Scientist: The target is carboxymuconolactone decarboxylase: MSDKSEKGLPKHYVSIRERFEEYGSAISDLGRTVRENGPIDEKNSQLIQLAASAAIRSEGAVHSHGKQALQNGASPDEVYQTLLLLTSTIGFPNVAAAISWIDDLFED

The starting binder is a nanobody, numbered sequentially along its chain rather than by an antibody scheme: QLQLVESGGGLVQAGGSMRLSCAASGTNSRTEMGWHRQAPGKQRELVAKIVSKITNYDDSVKGRFTISRDNTKNTVYLQMNSLKVEDTAVYYCAAQPVSFFGETYWGQGTQVTVSS

Structure prediction before any mutation:
């Protein structure tokens, strides 16, 4: 049992922020600075990050930013429109993948 | 055809509780459901909304009001606790399906009156 508690933390469970504390702190400070020093509210900040996540094809980030946009007051229309707006920029296949990932948020 | 019918309003003493119900038809899991209210002489304002178990509240009701959705009864509820006189208004159920035309469907409203 003791080896599971000490060795039971696979590398993927250890956050980069905990392993590289000064780096993690700098990333957190950067994020806070850009969010708090401008006119864009939390809702639209999450929609912007959602768009960026779709462009790099990060399924996990699309899930996370889509959910956070909803938590900050975005409607489903706004979340889907954010992705559709990208069509002429990143192409339909990338938009379609991101739509499929956002659909996961509404599965019962 | 989307239809919304509110019930549960009435008269209540300040500090009391009340639950509003909205029977909905023609909605799905992507339909954002919500409650708005309109006091006399004021504009209709959002109180709470829910989609996919994610909820949002106006700051004036946070901690006092809870929105919930019962999928088996196709009903949305607003539990209102610690009611204040300023909560007096007509409460409207609202539904916003994914349509990109911004359509919001409204019930006929139910009066909530909080007396001191």
């Amino acid at each position: 049992m003791s080896d599971k508690s000490e060795k039971g933390l696979p590398k993927h469970y250890v956050s980069i922020r905990e392993r590289f504390e000064e780096y993690g702190s700098a990333i957190s400070d950067l994020g806070r600075t850009v969010r708090e020093n401008g006119p864009i509210d939390e809702k639209n900040s999450q929609l912007i990050q959602l768009a960026a996540s779709a462009a790099i094809r990060s399924e996990g980030a699309v899930h996370s930013h889509g959910k956070q946009a909803l938590q900050n007051g975005a409607s489903p229309d706004e979340v889907y429109q954010t992705l559709l707006l990208l069509t002429s920029t990143i192409g339909f296949p990338n938009v379609a993948a991101a739509i499929s990932w956002i659909d996961d948020l509404f599965e019962d | 055809q989307l239809q919304l019918v509110e019930s549960g309003g009435g008269l209540v003493q300040a500090g009391g509780s009340m639950r509003l119900s909205c029977a909905a038809s023609g909605t799905n899991s992507r339909t954002e459901m919500g409650w708005h209210r309109q006091a006399p002489g004021k504009q209709r304002e959002l109180v709470a909304k829910i989609v996919s178990k994610i909820t949002n509240y106006d700051d004036s009701v946070k901690g006092r009001f809870t929105i919930s959705r019962d999928n088996t009864k196709n009903t949305v509820y607003l539990q209102m606790n610690s009611l204040k006189v300023e909560d007096t208004a007509v409460y409207y159920c609202a539904a916003q399906p994914v349509s990109f035309f911004g359509e919001t469907y409204w019930g006929q409203g139910t009066q909530v009156t909080v007396s001191s």

Where do they meet?

Colleague: On a largely helical site. The target offers hydrophobic side chains at L70, P76, Y80, L84 and F106, loop backbone around G73, and acids at D77 and D108. The nanobody's CDR1 reaches target F106, CDR2 runs from there to L70 and G73, and CDR3 covers D77, Y80 and L84. All the structures and binding effects here are predicted by computation, and none is measured in a laboratory.

Scientist: Call the best binder so far the parent. What does its mutation F100→E do?

Colleague: F100, in CDR3, rests against target L84. The mutation is a large predicted loss, and no reliable bound arrangement emerges. A carboxylate is probably costly to bury on this hydrophobic patch. The parent stays.

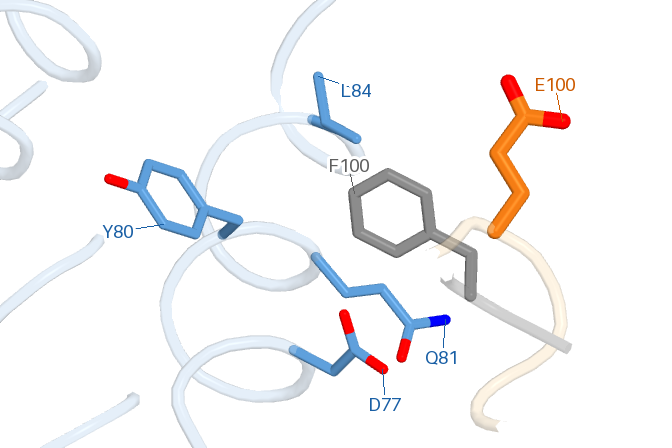
F100→E beside target D77, Y80, Q81 and L84, with the old side chain gray, the new one orange and target residues blue. Dashes in these pictures mark polar contacts in a single prediction; the description keeps to bonds found in a majority of the models.

Scientist: And N56→Y, in CDR2?

Colleague: N56 hydrogen-bonds to the backbone of target L70 and G73. Tyrosine is predicted to improve binding, so this candidate becomes the parent. The ring lies against target N72 and G73, and binder I54 gains contact with target K67. Broad packing on this loop seems worth more than the hydrogen bonds it replaces.

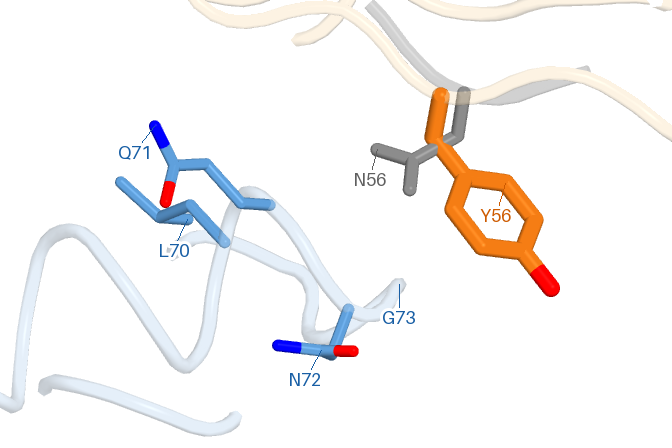
N56→Y with target L70, Q71, N72 and G73.

Scientist: What about F101→G?

Colleague: F101 has no consistent contact with the target. Predicted binding is essentially unchanged, and the parent is kept. The glycine backbone hydrogen-bonds to target D77, and the missing ring apparently matters little.

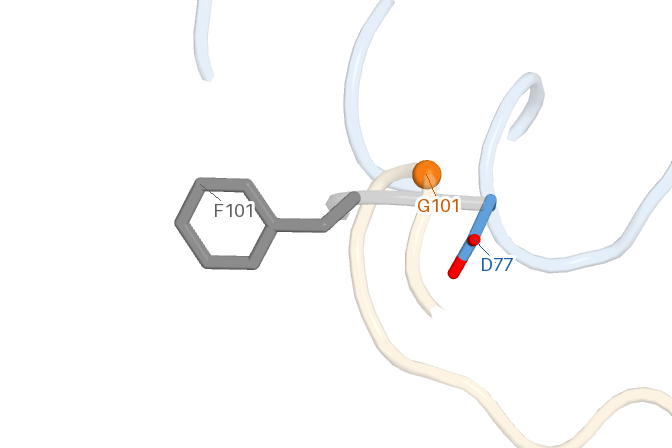
F101→G with target D77.

Scientist: How does G102→S fare?

Colleague: G102 only grazes target D77. Serine is disfavored by the calculation and is set aside. Its backbone and binder Q96 both hydrogen-bond to D77, and binder V98 meets target P76. However, hydrogen bonds disappear between binder R30 and target Y80, and between the binder's F100 backbone and D77. The rearrangement may cost more than it returns.

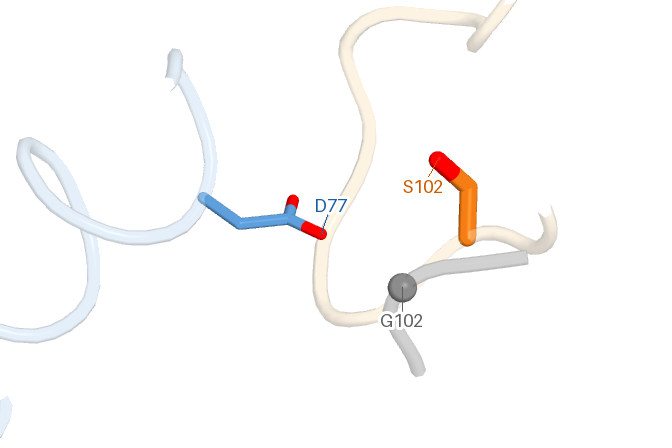
G102→S near target D77, with the old binder laid onto the new pose.

Scientist: Suppose S29→K and Q96→R come together.

Colleague: S29 touches target F106 and hydrogen-bonds to its backbone, while Q96 brushes target D77. The pair is predicted to weaken binding and is dropped. K29 forms a salt bridge with target D108, as R96 does with D77, but the binder's F100 backbone loses its bond to D77. Exposed salt bridges often barely repay the cost of shedding water, which may apply here.

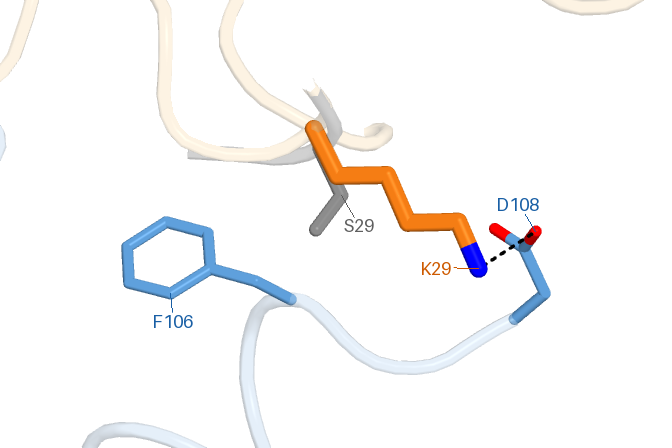
S29→K with target F106 and D108.

Scientist: What about N28→I with S29→R?

Colleague: N28 has no stable partner, and S29 holds target F106 as before. This is a predicted gain, and both mutations carry forward. I28 makes no steady contact, and R29 just reaches target D108. Binder Q96 bonds to target D77, and binder V98 settles against P76 and F106. Meanwhile, binder R30 loses its polar links to target Y80 and D103, and binder E32 leaves target S75. The benefit may lie in this resettling, but neither mutation can be credited alone.

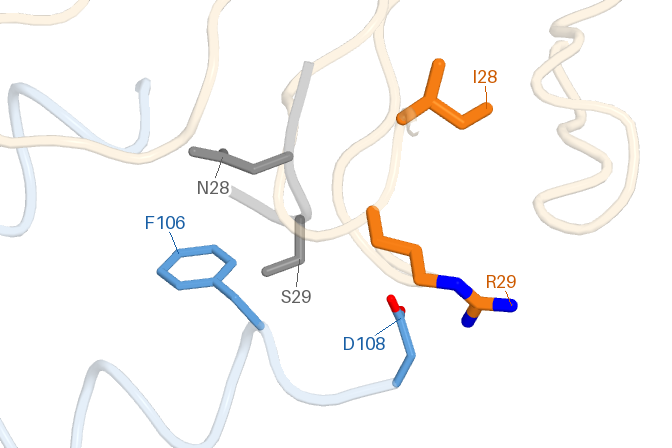
S29→R and N28→I with target F106 and D108.

Scientist: How about I54→P with F100→Y?

Colleague: I54 lies across target K67, L70 and Q71, and F100 against target Y80, L84 and I99. The calculation strongly disfavors this candidate, which is discarded. It has no dependable pose to inspect. Proline could distort CDR2, though the pair doesn't separate the two effects.

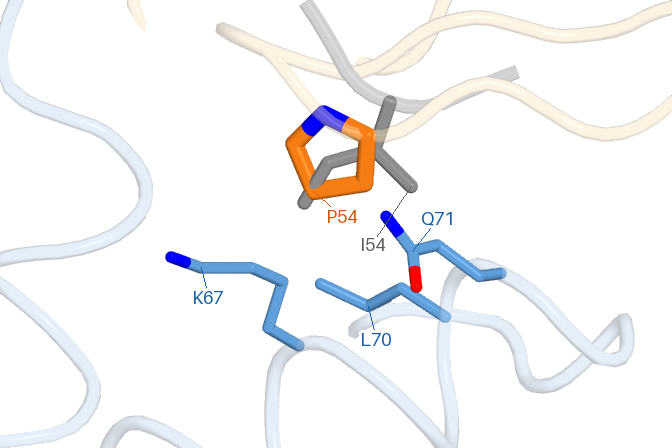
I54→P with target K67, L70 and Q71.

Scientist: And R30→Y with Y56→F?

Colleague: R30 leans on target F106, and Y56 on target N72 and G73. The predicted loss is large, so the parent stands. Y30 contacts target D103 and F106, while F56 shifts to Q71. Binder S52 gains packing on F106 and CDR3 gains backbone bonds to D77, but binder K49 lets go of target G73, and binder V51 of target L70. Loosening CDR2 plausibly outweighs the additions, whichever mutation causes it.

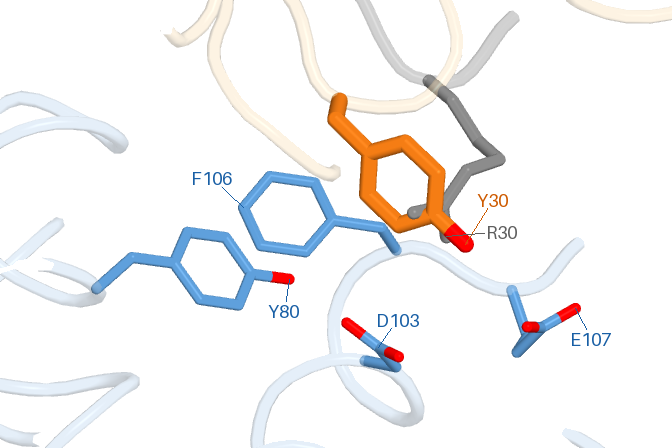
R30→Y with target Y80, D103, F106 and E107.

Scientist: What does G102→S do in the present parent?

Colleague: G102 still only skims target D77. This time serine is favored by the calculation and joins the parent. It too hardly touches D77, so the contacts don't explain the gain. The two parents differ only at binder positions 28 and 29, which suggests that changes in one loop can reverse a mutation's effect in another.

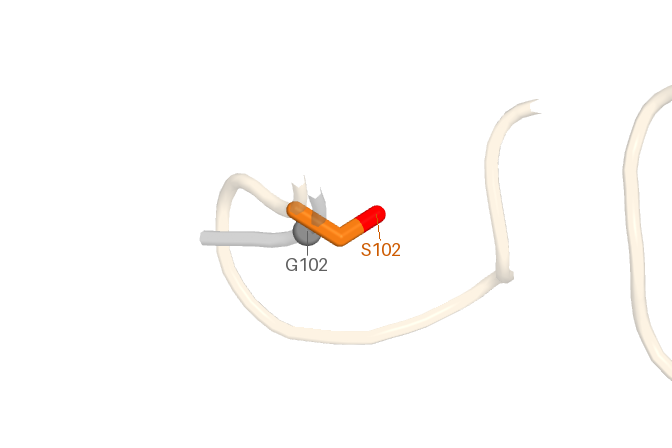
G102→S, with no target residue close enough to be drawn.

Scientist: Take V98→T together with F101→G.

Colleague: V98 sits among target P76, Y80 and F106, and the F101 backbone now bonds to target D77. Together they are predicted to strengthen binding, making a new parent. T98 keeps P76 and F106 but leaves Y80, G101 keeps the backbone bond, and binder F100 adds contacts with target D77 and Q81. The altered loop may seat that ring better, though each mutation's share is unresolved.

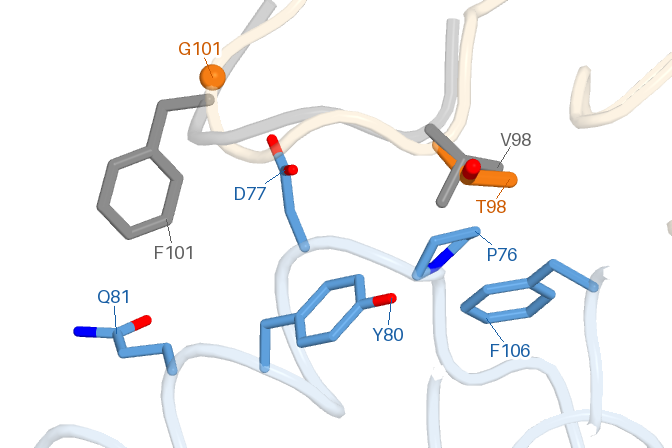
V98→T and F101→G with target P76, D77, Y80, Q81 and F106.

Scientist: What happens with R30→W and F100→K?

Colleague: R30 now makes a backbone hydrogen bond to target D108, and F100 nestles among target D77, Y80, Q81 and L84. The pair is predicted to impair binding severely and isn't kept. No trustworthy pose remains. As with glutamate, a charge at position 100 probably suits the patch poorly, although the bulky tryptophan may contribute.

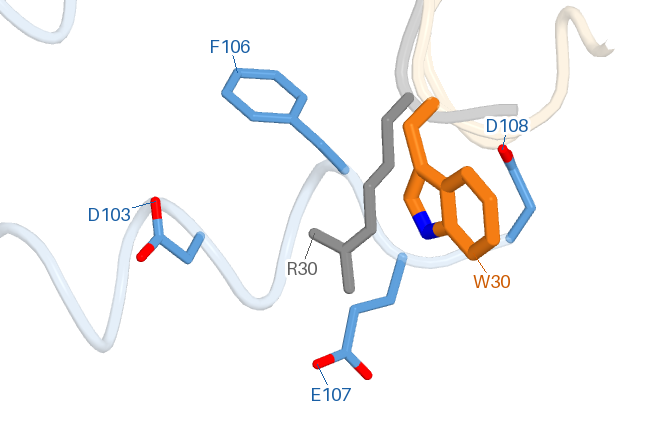
R30→W near target D103, F106, E107 and D108, with the variant laid onto the earlier design's pose.

Scientist: And R29→S with F100→Y?

Colleague: R29 rests on target D108, and F100 occupies that same patch. The calculation finds little difference, leaving the parent in place. S29 hydrogen-bonds to D108, and Y100 retains the phenylalanine's contacts. Either aromatic ring appears to fit.

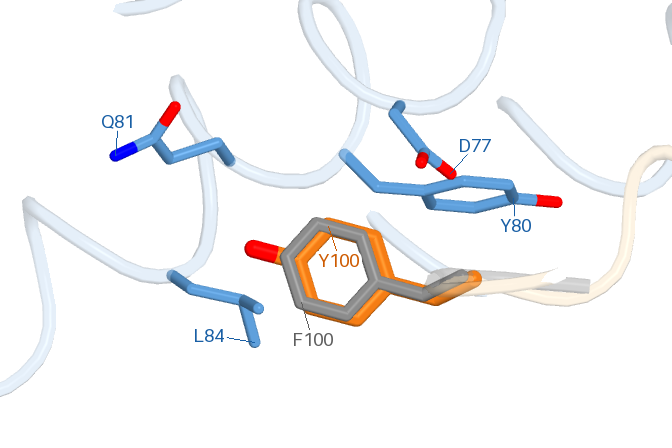
F100→Y with target D77, Y80, Q81 and L84.

Scientist: What about I54→P alone?

Colleague: I54 still spans target K67, L70 and Q71. Proline brings a large predicted loss and is rejected. It keeps K67 and L70 but misses Q71, and binder V51 comes off L70. Its constrained backbone probably reshapes CDR2, which could also account for the earlier result alongside F100→Y.

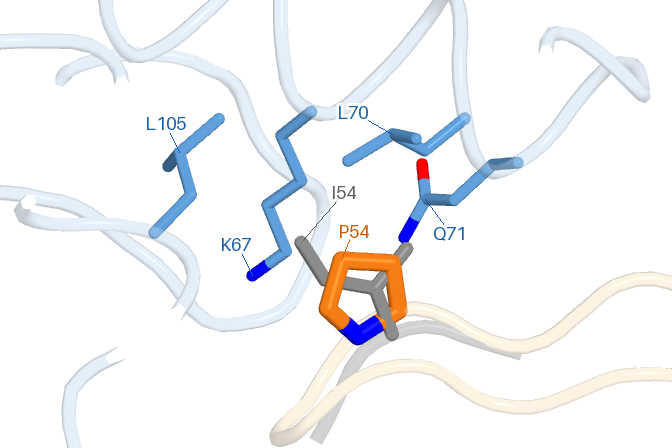
I54→P with target K67, L70, Q71 and L105.

Scientist: How does S99→M compare?

Colleague: S99 makes only glancing contact with target D77. The mutation is neutral in the calculation and isn't adopted. Methionine is just as marginal a contact, so its extra hydrophobic surface seems to find nothing to cover.

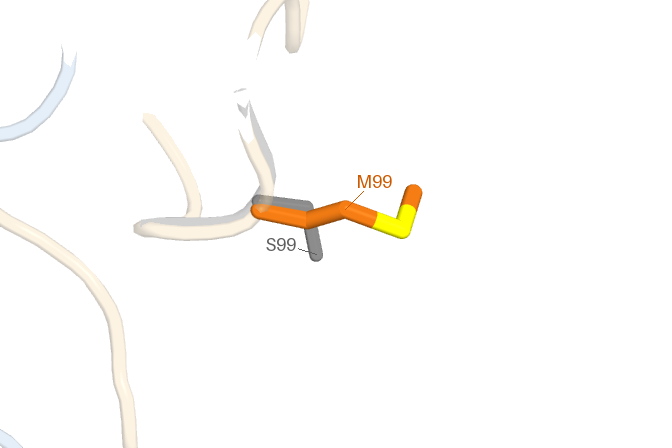
S99→M, with no target residue near enough to be drawn.

Scientist: And R29→I with T98→V?

Colleague: R29 contacts target D108, and T98 contacts target P76 and F106. Predicted binding stays about level, so the parent remains. I29 scarcely reaches D108, while V98 keeps threonine's partners. Their shared small, branched shape may matter more at position 98 than the hydroxyl, unless the two mutations offset each other.

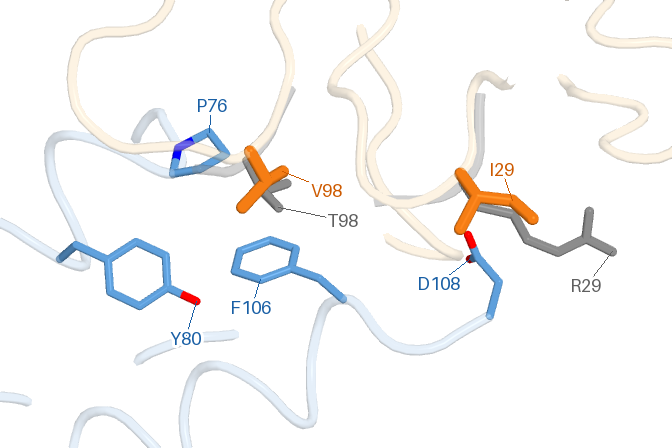
T98→V and R29→I with target P76, Y80, F106 and D108.

Scientist: What of E32→F with F100→Y?

Colleague: E32 lies against target P76, and F100 against target D77, Y80, Q81 and L84. This candidate is heavily disfavored by the calculation and goes no further. Y100 holds the same patch, F32 touches target L70 and P76, and binder N71 bonds to target D108, but binder V51 loses L70. Since Y100 is tolerated alongside R29→S, crowding by F32 is the likelier cause, though it isn't tested alone.

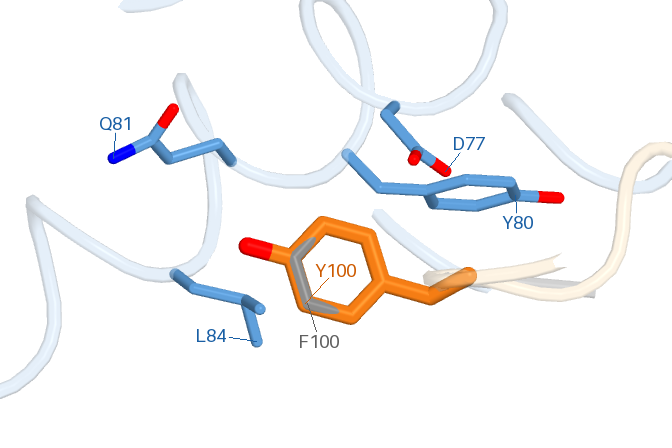
F100→Y among target D77, Y80, Q81 and L84.

Scientist: And V51→M?

Colleague: V51 bridges target L70 and F106. Methionine is predicted to weaken binding greatly, and the parent is retained. M51 touches only F106, suggesting that the longer chain can't fit where compact valine reaches both.

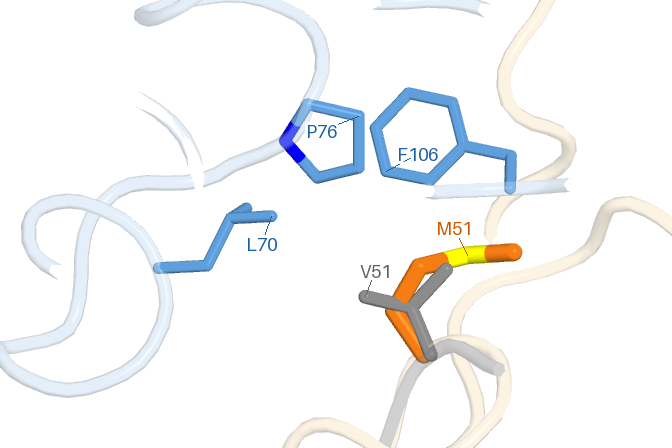
V51→M with target L70, P76 and F106.

Scientist: Which candidate ranks best overall?

Colleague: The one carrying N28→I, S29→R, N56→Y, V98→T, F101→G and G102→S. It shows a large predicted gain over the start, with a confidently modelled interface. Its sequence is: QLQLVESGGGLVQAGGSMRLSCAASGTIRRTEMGWHRQAPGKQRELVAKIVSKITYYDDSVKGRFTISRDNTKNTVYLQMNSLKVEDTAVYYCAAQPTSFGSETYWGQGTQVTVSS

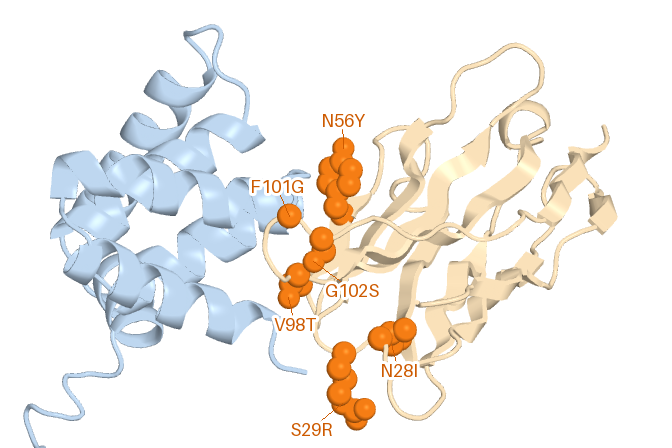
The whole final complex, with the target pale blue, the binder pale orange and side chains that differ from the start as orange spheres.

Scientist: So what does this target want from a binder?

Colleague: The predictions favor close packing by CDR2 and CDR3. In CDR2, that means compact valine at 51 between target L70 and F106, isoleucine at 54 along the helix, and tyrosine at 56 over target N72 and G73. Binder K49 and S52 add hydrogen bonds to the target backbone at G73 and L105.

In CDR3, they favor phenylalanine, or apparently tyrosine, at 100 against target Y80 and L84, and a small branched residue at 98 against P76 and F106. Position 101 engages target D77 through its backbone, so glycine suffices. Serine at 102 helps or hurts depending on the parent, while binder positions 29 and 99 look fairly tolerant.

They argue against charge at 100, proline at 54 and a longer side chain at 51. Less certainly, because these come only in pairs, they also argue against aromatics at 30 or 32. Added salt bridges to the target's acids bring no assured benefit, and several large predicted losses share a warning sign: binder V51 separating from target L70.